Researcher: The target is a DUF2487 family protein from Enterobacterales.

Target sequence: MLRIDESEFPLVWLIQVDQMENSSSQSEAYDNSFVQLEKILDKKIPFVIISATEFEDEEQHEHSKEEKMKLALWLKKNRVSVKKYIIAQIQIVPENKQSIILKGFVKAFSKFWGYPMLIVSDKDSAIVKANNLLNNIK

Starting minibinder: DEEEELEVLEELEEAEEEDEDDEDSIFDPRFIRIMARIVKKMLKQNKKGQFSSSMQLQIRIMAEFVENN

In silico complex, binder last:
């Protein structure tokens, strides 16, 4: 389950959490994350997403077919806002894991999702890149 | 294997030059075929724990899109 941390807005962090407080099901917890993201988009202020890498989350069927369809439908509904206010998603990938096909994925990502993905090798680089992007929107 | 990855990247770059100005370009059969190859290789190279859960979800959504189109 992903947690959206907006405490450093306009830096918005995606952090994985293992436990869902007060969740009666994974589907309900997933829907709450979409509501939070919609509230962030409703601020109408450009922001940058930073995805923290979790190397130990490997054996979960982390996403059901229902969860994948809900996210796809959510994106169709919100594509205009997503394109307008998400400056980039910065994904932390260790340098030795940055393959050629990842470069191709980044290009397809931009076309499919409507905002660019940028690859950095560590958290400090992610913060620097995010601040540079935010400073350039004016 | 690296050579095949380069072929996919080059084919994607060629397709982008041809269809850059179309909002419906994600439904272009050429893009869908290229994206199918990319996400298949991403899933193979996603050794458990290499990518965040959000990125894994985004890869799988793109894979489902290509399967349905």
């Amino acid at each position: 389950m992903l947690r959206i941390d907006e405490s450093e807005f306009p830096l918005v962090w995606l952090i994985q959490v293992d436990q869902m407080e007060n969740s009666s099901s994974q589907s309900e917890a997933y829907d709450n994350s979409f509501v939070q993201l919609e509230k962030i988009l409703d601020k109408k202020i450009p922001f940058v997403i930073i995805s923290a890498t979790e190397f130990e989350d490997e054996e979960q069927h982390e996403h059901s077919k229902e969860e994948k369809m809900k996210l796809a439908l959510w994106l169709k509904k919100n594509r205009v806002s997503v394109k307008k206010y998400i400056i980039a998603q910065i994904q932390i990938v260790p340098e030795n894991k940055q393959s050629i096909i990842l470069k191709g994925f980044v290009k397809a990502f931009s076309k499919f999702w409507g905002y660019p993905m940028l690859i950095v090798s560590d958290k400090d680089s992610a913060i620097v890149k995010a601040n540079n992007l935010l400073n350039n929107i004016k | 294997d690296e050579e095949e990855e380069l072929e996919v990247l080059e084919e994607l770059e060629e397709a982008e030059e041809e269809d850059e100005d179309d909002e419906d370009s994600i439904f272009d059969p050429r893009f869908i075929r290229i994206m199918a190859r990319i996400v298949k290789k991403m899933l193979k190279q996603n050794k458990k724990g290499q990518f965040s859960s959000s990125m894994q979800l985004q890869i799988r959504i793109m894979a489902e899109f290509v399967e349905n189109n």

Modeller: All structures and outcomes here are computed predictions, with no experimental test behind them.

Researcher: What does Glu2→Asp/Glu13→Leu/Asp19→Glu do to the binder in the first round?

Modeller: Computed binding is essentially unchanged, so the starting design remains the parent sequence. In helix 1, Leu13 lies against target Lys107 as the glutamate did, while positions 2 and 19 lose marginal contacts. The binder shifts, its Glu14 pairing with target Lys107 as its Glu5 leaves target Ile100 and Ile101.

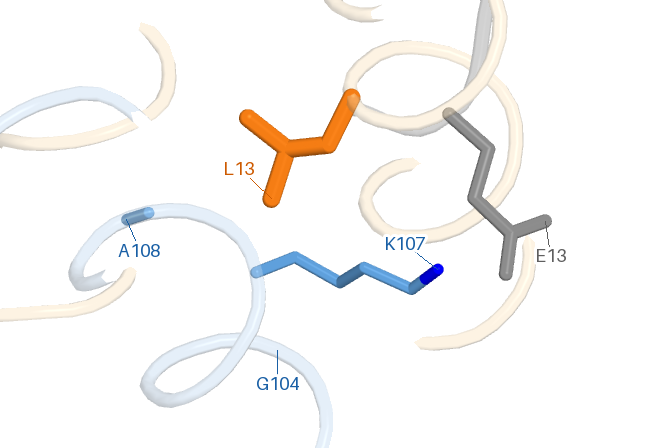
Glu13→Leu near target Lys107, with the old binder overlaid on the new pose, the old side chain gray, the new one orange and target residues blue. Here and below, any dashes link polar atoms that lie close in one sampled model; the description keeps to bonds found in a majority of the models.

Researcher: And Leu6→Glu/Lys48→Gln?

Modeller: Expected affinity holds level, and the parent sequence stays. Glu6 rests on target Ile100 as leucine did, suggesting that this contact tolerates a polar side chain. Position 48 gives up only a faint contact with target Glu58.

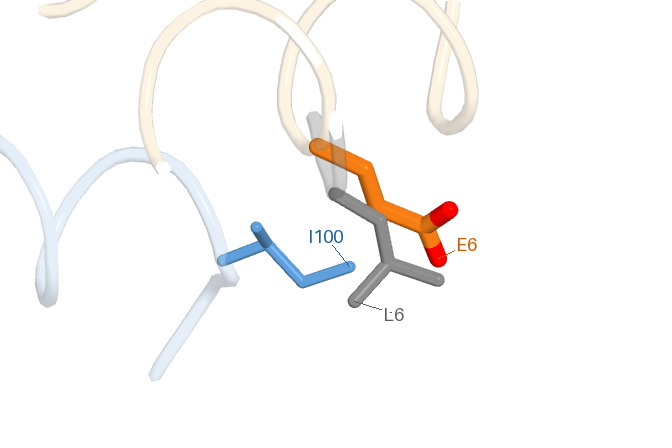
Leu6→Glu beside target Ile100.

Researcher: What about Lys48→Arg/Gln56→Tyr/Met62→Ala?

Modeller: That is predicted to impair binding and is dropped. Met62 in helix 4 sat among target Phe105, Ala108, Phe112 and Trp113, whereas alanine hardly reaches Phe112. Emptying this hydrophobic site is the likeliest cause, since the other substitutions involve only slight contacts.

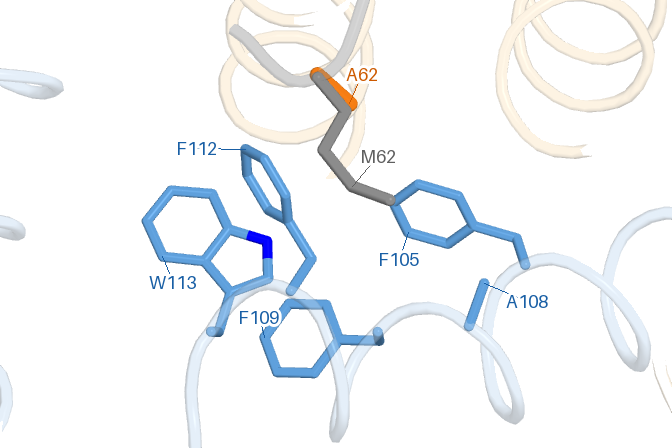
Met62→Ala among target Phe105, Ala108, Phe112 and Trp113.

Researcher: How does Asn46→Ala/Ser52→Asp/Phe65→His fare?

Modeller: Computed binding goes up, making this the parent sequence. In the binder's loop, Ser52 hydrogen-bonded to target Gln91; aspartate keeps that bond and adds target Ser51 and Thr53. A carboxylate suits those hydroxyl groups and plausibly helps, though it is not tested alone. Position 46 stays off the interface, and His65 retains phenylalanine's contact with target Phe112.

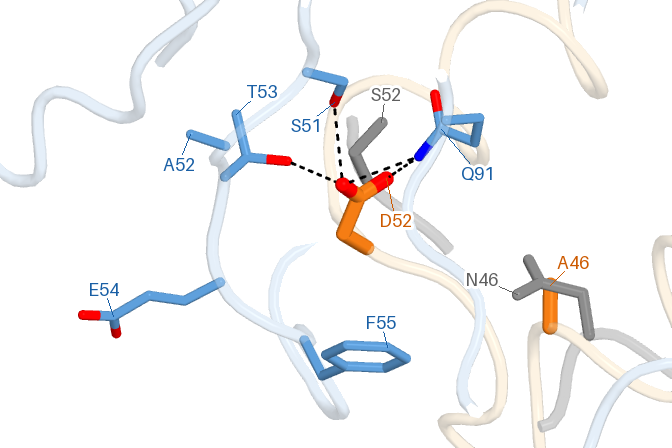
Ser52→Asp/Asn46→Ala with target Ser51, Thr53 and Gln91.

Researcher: What happens with Glu23→Trp/Met35→Val/Asp52→Trp?

Modeller: It is expected to reduce affinity sharply, so it is discarded. Trp52 lies against target Thr53 and Leu102 but loses aspartate's hydrogen bonds, and Val35 lacks methionine's contact with target Phe112. New packing of Trp23 on target Leu75, Lys76 and Arg79 apparently cannot compensate.

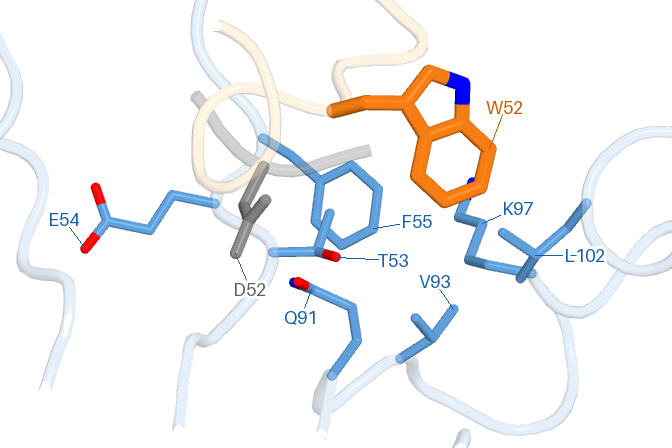
Asp52→Trp near target Thr53, Gln91 and Leu102.

Researcher: And Val8→Ile/Gln45→Lys/Leu57→Arg?

Modeller: This round is predicted to improve binding, and all three substitutions carry forward. Position 8 still meets target Ile101, and position 57 still meets target Leu2. Lys45 trades glutamine's hydrogen bond to target Ser99 for packing on target Ile101. These contacts do not clearly explain the gain.

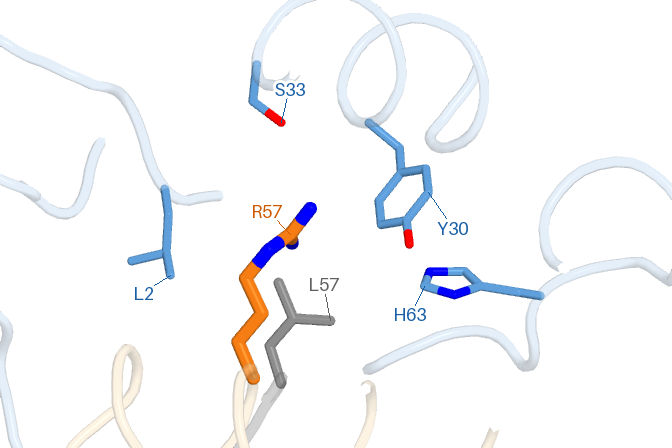
Leu57→Arg with target Leu2, Tyr30, Ser33 and His63.

Researcher: What comes of Glu2→Tyr/Met55→Gln/Met62→His?

Modeller: Computed binding goes down steeply, and the parent sequence stands. The variant cannot be placed reliably, so its contacts are unknown. Both methionines lay against target Phe105 and neighbouring hydrophobic residues, where polar replacements would probably be costly to bury.

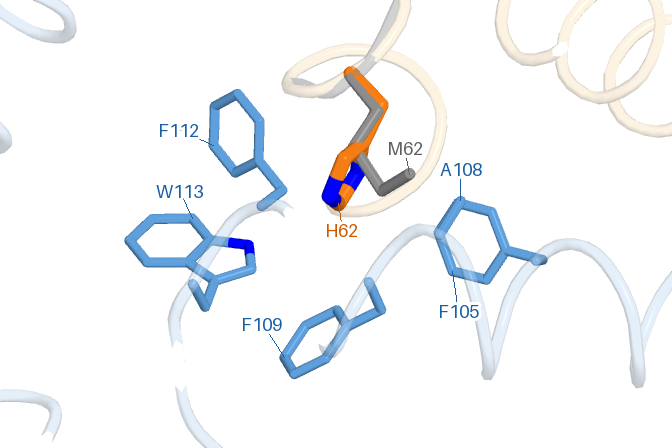
Met62→His with target Phe105, Phe109 and Phe112.

Researcher: How about Phe27→Tyr/Asn68→Leu?

Modeller: The pair is expected to enhance affinity and joins the parent sequence. At the end of helix 4, Asn68 had no lasting contact, but leucine settles against target Lys68 and Met69, probably extending the nonpolar interface. Tyr27 only grazes target Lys76. Elsewhere, binder Arg57 and Gln58 gain hydrogen bonds to target Ser33 and Gln89, respectively.

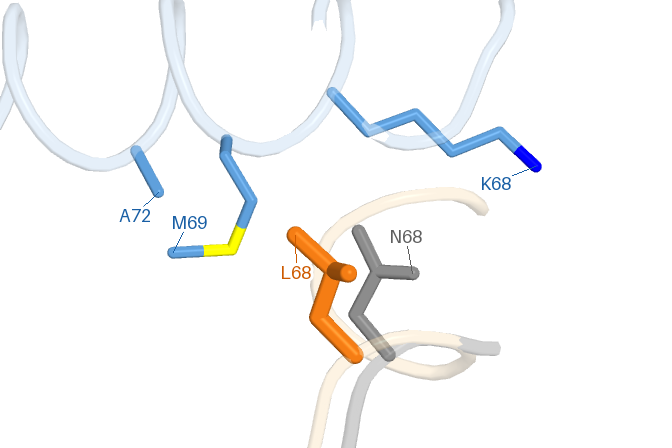
Asn68→Leu beside target Lys68, Met69 and Ala72.

Researcher: What does Leu9→Phe/Met55→Asp/Gln58→Ile do?

Modeller: It is predicted to impair binding severely and is set aside. No dependable pose emerges. Judging from the old contacts, Asp55 would bring a charge against target Phe105 and Met117, while Ile58 could not reproduce glutamine's hydrogen bonds to target Gln89 and Trp113.

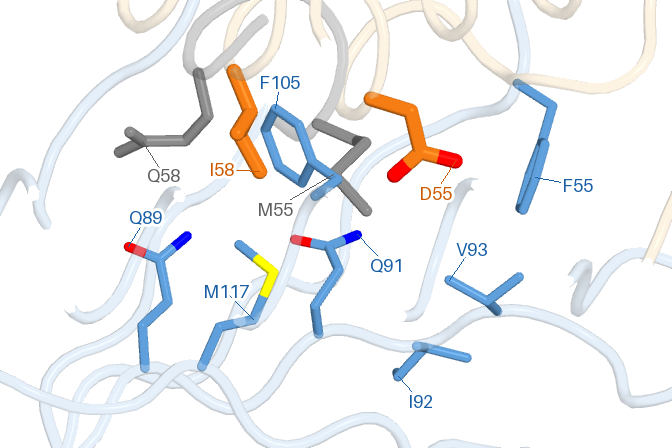
Gln58→Ile/Met55→Asp near target Gln89, Phe105 and Met117, with the variant overlaid on the earlier design's pose.

Researcher: And Glu2→Asp/Leu9→Phe/Arg60→Glu?

Modeller: Computed binding goes down, so none is kept. Phe9 retains leucine's contacts and adds target Gly104, and position 2 remains peripheral. Arg60 hydrogen-bonded to target Gln60 and the backbone of target His61, which the shorter, acidic glutamate merely brushes. That may explain the decline, along with a lost bond from binder Glu64 to target His63.

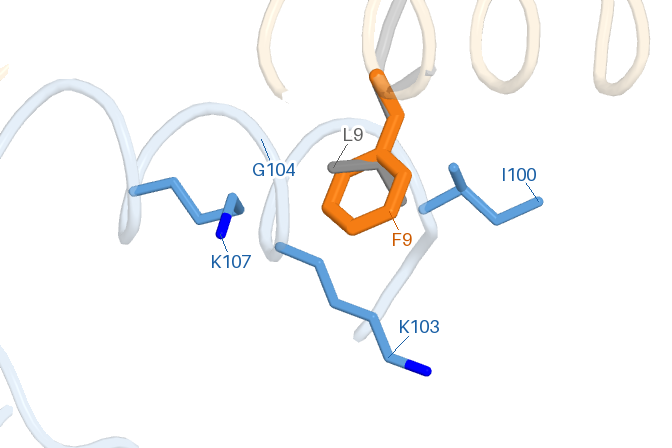
Leu9→Phe among target Ile100, Lys103, Gly104 and Lys107.

Researcher: Where does Asp19→Ile/Met62→Leu/Glu64→Asp lead?

Modeller: It is predicted to improve binding and becomes the parent sequence. Leu62 stays on target Phe105, Ala108 and Phe112, though it loses Phe109, and Asp64 preserves contacts with target His63 and Lys68. Ile19 gives up a salt bridge to target Lys111. The contacts offer no clear reason for the gain, though leucine may fill the hydrophobic site with less flexibility to lose than methionine.

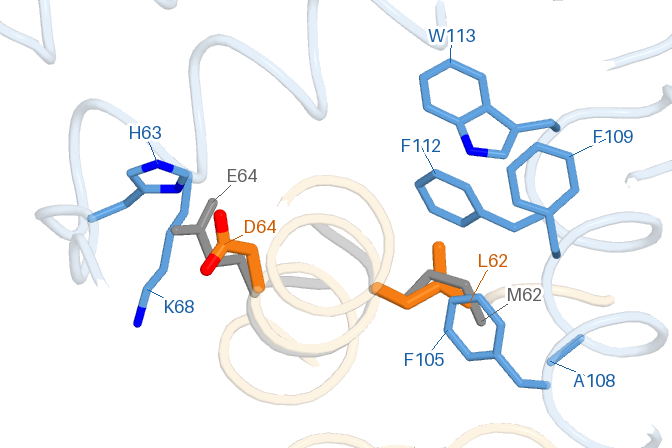
Met62→Leu/Glu64→Asp with target His63, Lys68, Phe105 and Phe112.

Researcher: What about Leu6→Tyr/Ile59→Arg?

Modeller: Predicted binding hardly moves, and the parent sequence is retained. Tyr6 keeps the contact with target Ile100, and Arg59 the one with target Phe105. Arginine's long carbon chain may stand in for isoleucine.

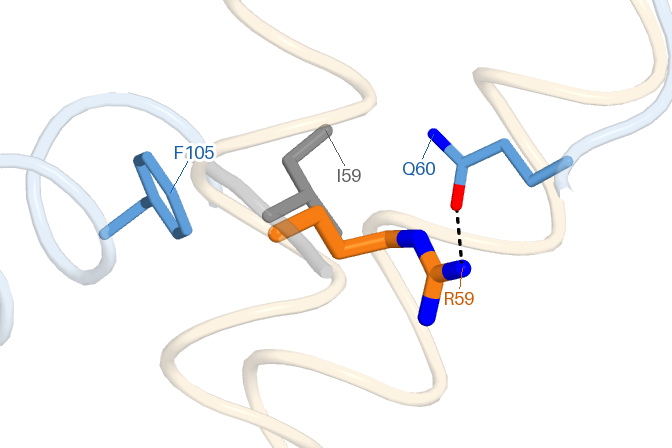
Ile59→Arg near target Gln60 and Phe105.

Researcher: How does Asp21→Asn/Ser25→Val/Ser54→Asn turn out?

Modeller: This set is expected to reduce affinity and is left behind. Neutral Asn21 loses the salt bridge to target Lys111, although binder Asp22 forms one and Val25 packs there. Early in helix 4, Asn54 keeps hydrogen bonds to target Ser51 and Gln91 but loses serine's bonds to target Thr53. The smaller serine may fit this polar site better.

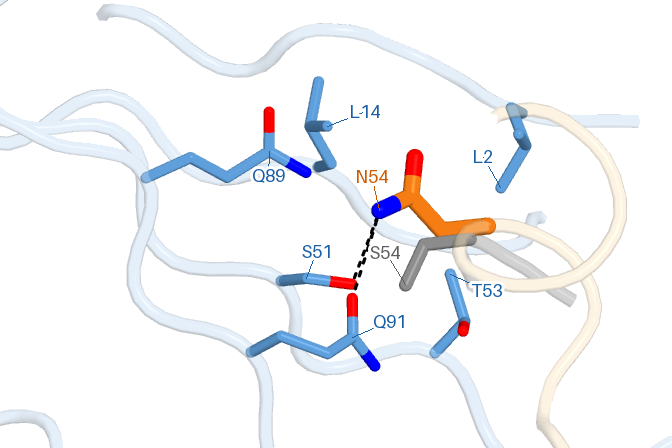
Ser54→Asn among target Leu2, Ser51, Thr53 and Gln91.

Researcher: And Asp52→Glu/Arg57→Phe/Gln58→Met?

Modeller: Computed binding goes down by a wide margin, leaving the parent sequence in place. All three positions lose hydrogen bonds: 52 to target Thr53 and Gln91, 57 to target Ser33, and 58 to target Gln89 and Trp113. Phe57 and Met58 retain some packing. Since glutamate keeps the charge, its lost bonds suggest that length matters at position 52.

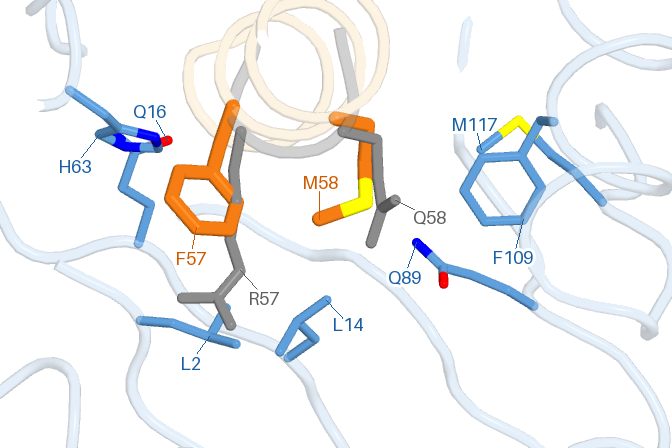
Gln58→Met/Arg57→Phe with target Leu2, Gln89, Phe109 and Met117.

Researcher: What is the effect of Glu16→Leu/Lys47→Arg/Arg57→His?

Modeller: A large loss of affinity is expected, so the variant is dropped. Its placement is too uncertain to read contacts from. Leu16 cannot make glutamate's salt bridge to target Lys107, and His57 may be too short to span target Leu2, Tyr30, Ser33 and Phe34 as arginine did. Lys47 had no stable contact to lose.

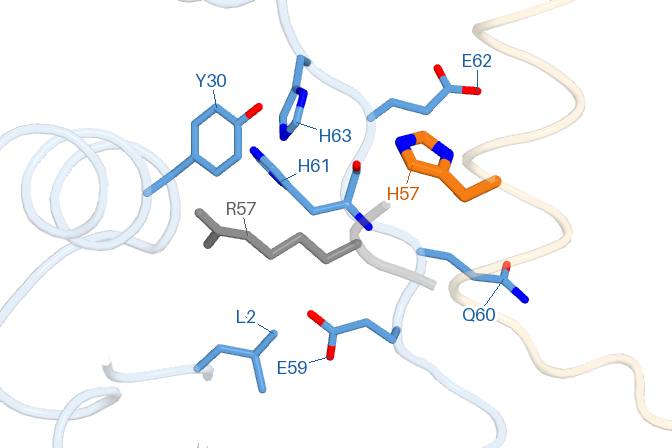
Arg57→His near target Leu2, Tyr30 and His63, with the variant superimposed on the earlier design's pose.

Researcher: How about Tyr27→Gln/Asp52→Leu/Met55→Ala?

Modeller: These are predicted to impair binding greatly and are not adopted. Leu52 loses the hydrogen bonds to target Thr53 and Gln91, and neighbouring binder Ser53 and Ser54 lose backbone bonds. Ala55 no longer reaches target Phe105 or Met117. Either change probably matters more than losing Tyr27's glancing contact.

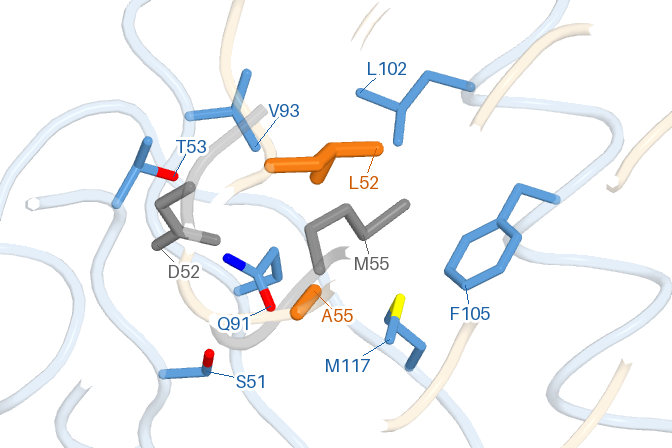
Asp52→Leu/Met55→Ala with target Thr53, Gln91, Phe105 and Met117.

Researcher: What does Ile26→Phe/Phe51→Val/Gln58→Ile give?

Modeller: Computed binding goes down heavily, and the parent sequence stays. Ile58 packs against target Phe105, Phe109 and Met117 as glutamine did, but without the bonds to target Gln89 and Trp113, suggesting that packing alone is insufficient there. Phe26 also loses target Lys111, and Val51 sheds light contacts, so the cause may be shared.

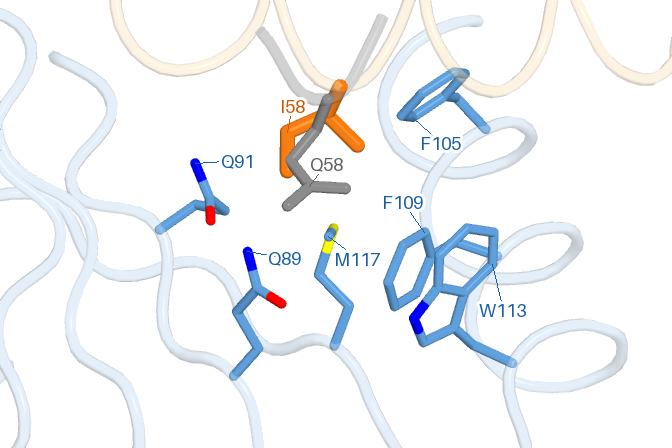
Gln58→Ile among target Gln89, Phe109 and Trp113.

Researcher: And Leu12→Phe/Glu16→Gln/Ile26→Val?

Modeller: Expected affinity is about the same, so nothing is carried forward. Phe12 stays on target Lys107 and exchanges target Gly104 for Ala108, while Val26 keeps target Lys111 and Phe112. Gln16 loses the salt bridge to target Lys107, which is perhaps dispensable or offset by new packing.

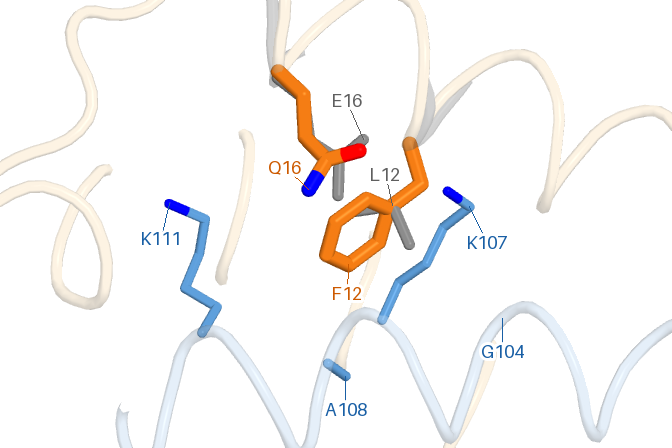
Leu12→Phe/Glu16→Gln near target Gly104, Lys107 and Ala108.

Researcher: What happens with Ile8→Gly/Asp21→Glu/Ser53→Pro?

Modeller: The round is expected to reduce affinity drastically and is rejected. Ser53 hydrogen-bonded to target Gln16, Thr53 and Glu54, partly through its backbone. Proline, lacking both a hydroxyl and a backbone NH, simply rests on target Glu56. Gly8 also leaves target Ile101, and Glu21 loses the salt bridge to target Lys111, so all three may contribute.

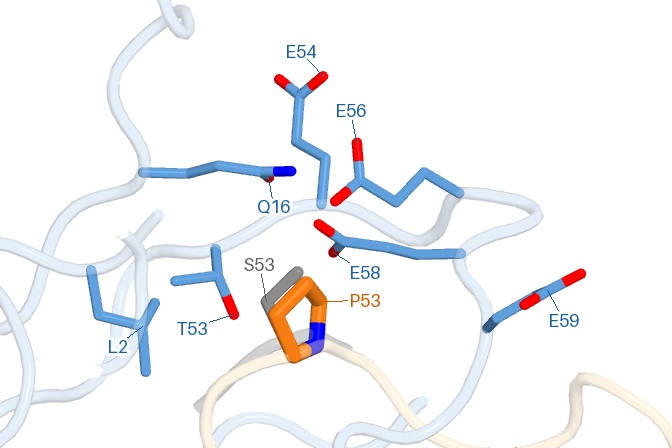
Ser53→Pro with target Gln16, Thr53, Glu54 and Glu56.

Researcher: Which design is best overall?

Modeller: The parent sequence from round eleven, with predicted binding far better than at the start. It carries Val8→Ile/Asp19→Ile/Phe27→Tyr/Gln45→Lys/Asn46→Ala/Ser52→Asp/Leu57→Arg/Met62→Leu/Glu64→Asp/Phe65→His/Asn68→Leu.

Final sequence: DEEEELEILEELEEAEEEIEDDEDSIYDPRFIRIMARIVKKMLKKAKKGQFDSSMQRQIRILADHVELN

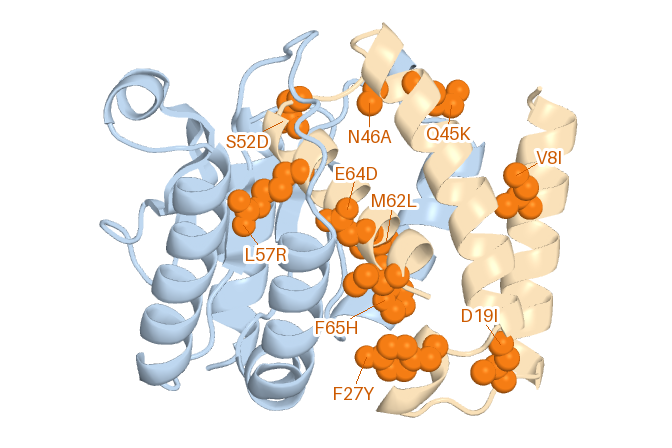
The whole final complex, with the target pale blue, the binder pale orange and side chains that differ from the start as orange spheres.

Researcher: So what does this target want from a binder?

Modeller: The predictions favor an interface centred on helix 4 and the loop before it. Short polar side chains at binder Asp52, Ser53 and Ser54 form a hydrogen-bond network around target Thr53 and Gln91. Binder Arg57 and Gln58 combine packing with hydrogen bonding, and arginine appears preferable to glutamate at position 60. Hydrophobic Met55 and Leu62 cover the patch around target Phe105, with binder Leu68 extending the packing. Binder Ile8, Ile38 and Met42 gather around target Ile101, while binder positions 6, 13 and 59 seem tolerant.

The predictions disfavor small or polar residues at binder positions 55 and 62, longer or nonpolar ones at 52, proline at 53 and purely hydrophobic ones at 58. Because the substitutions came in groups, each of these preferences remains an inference.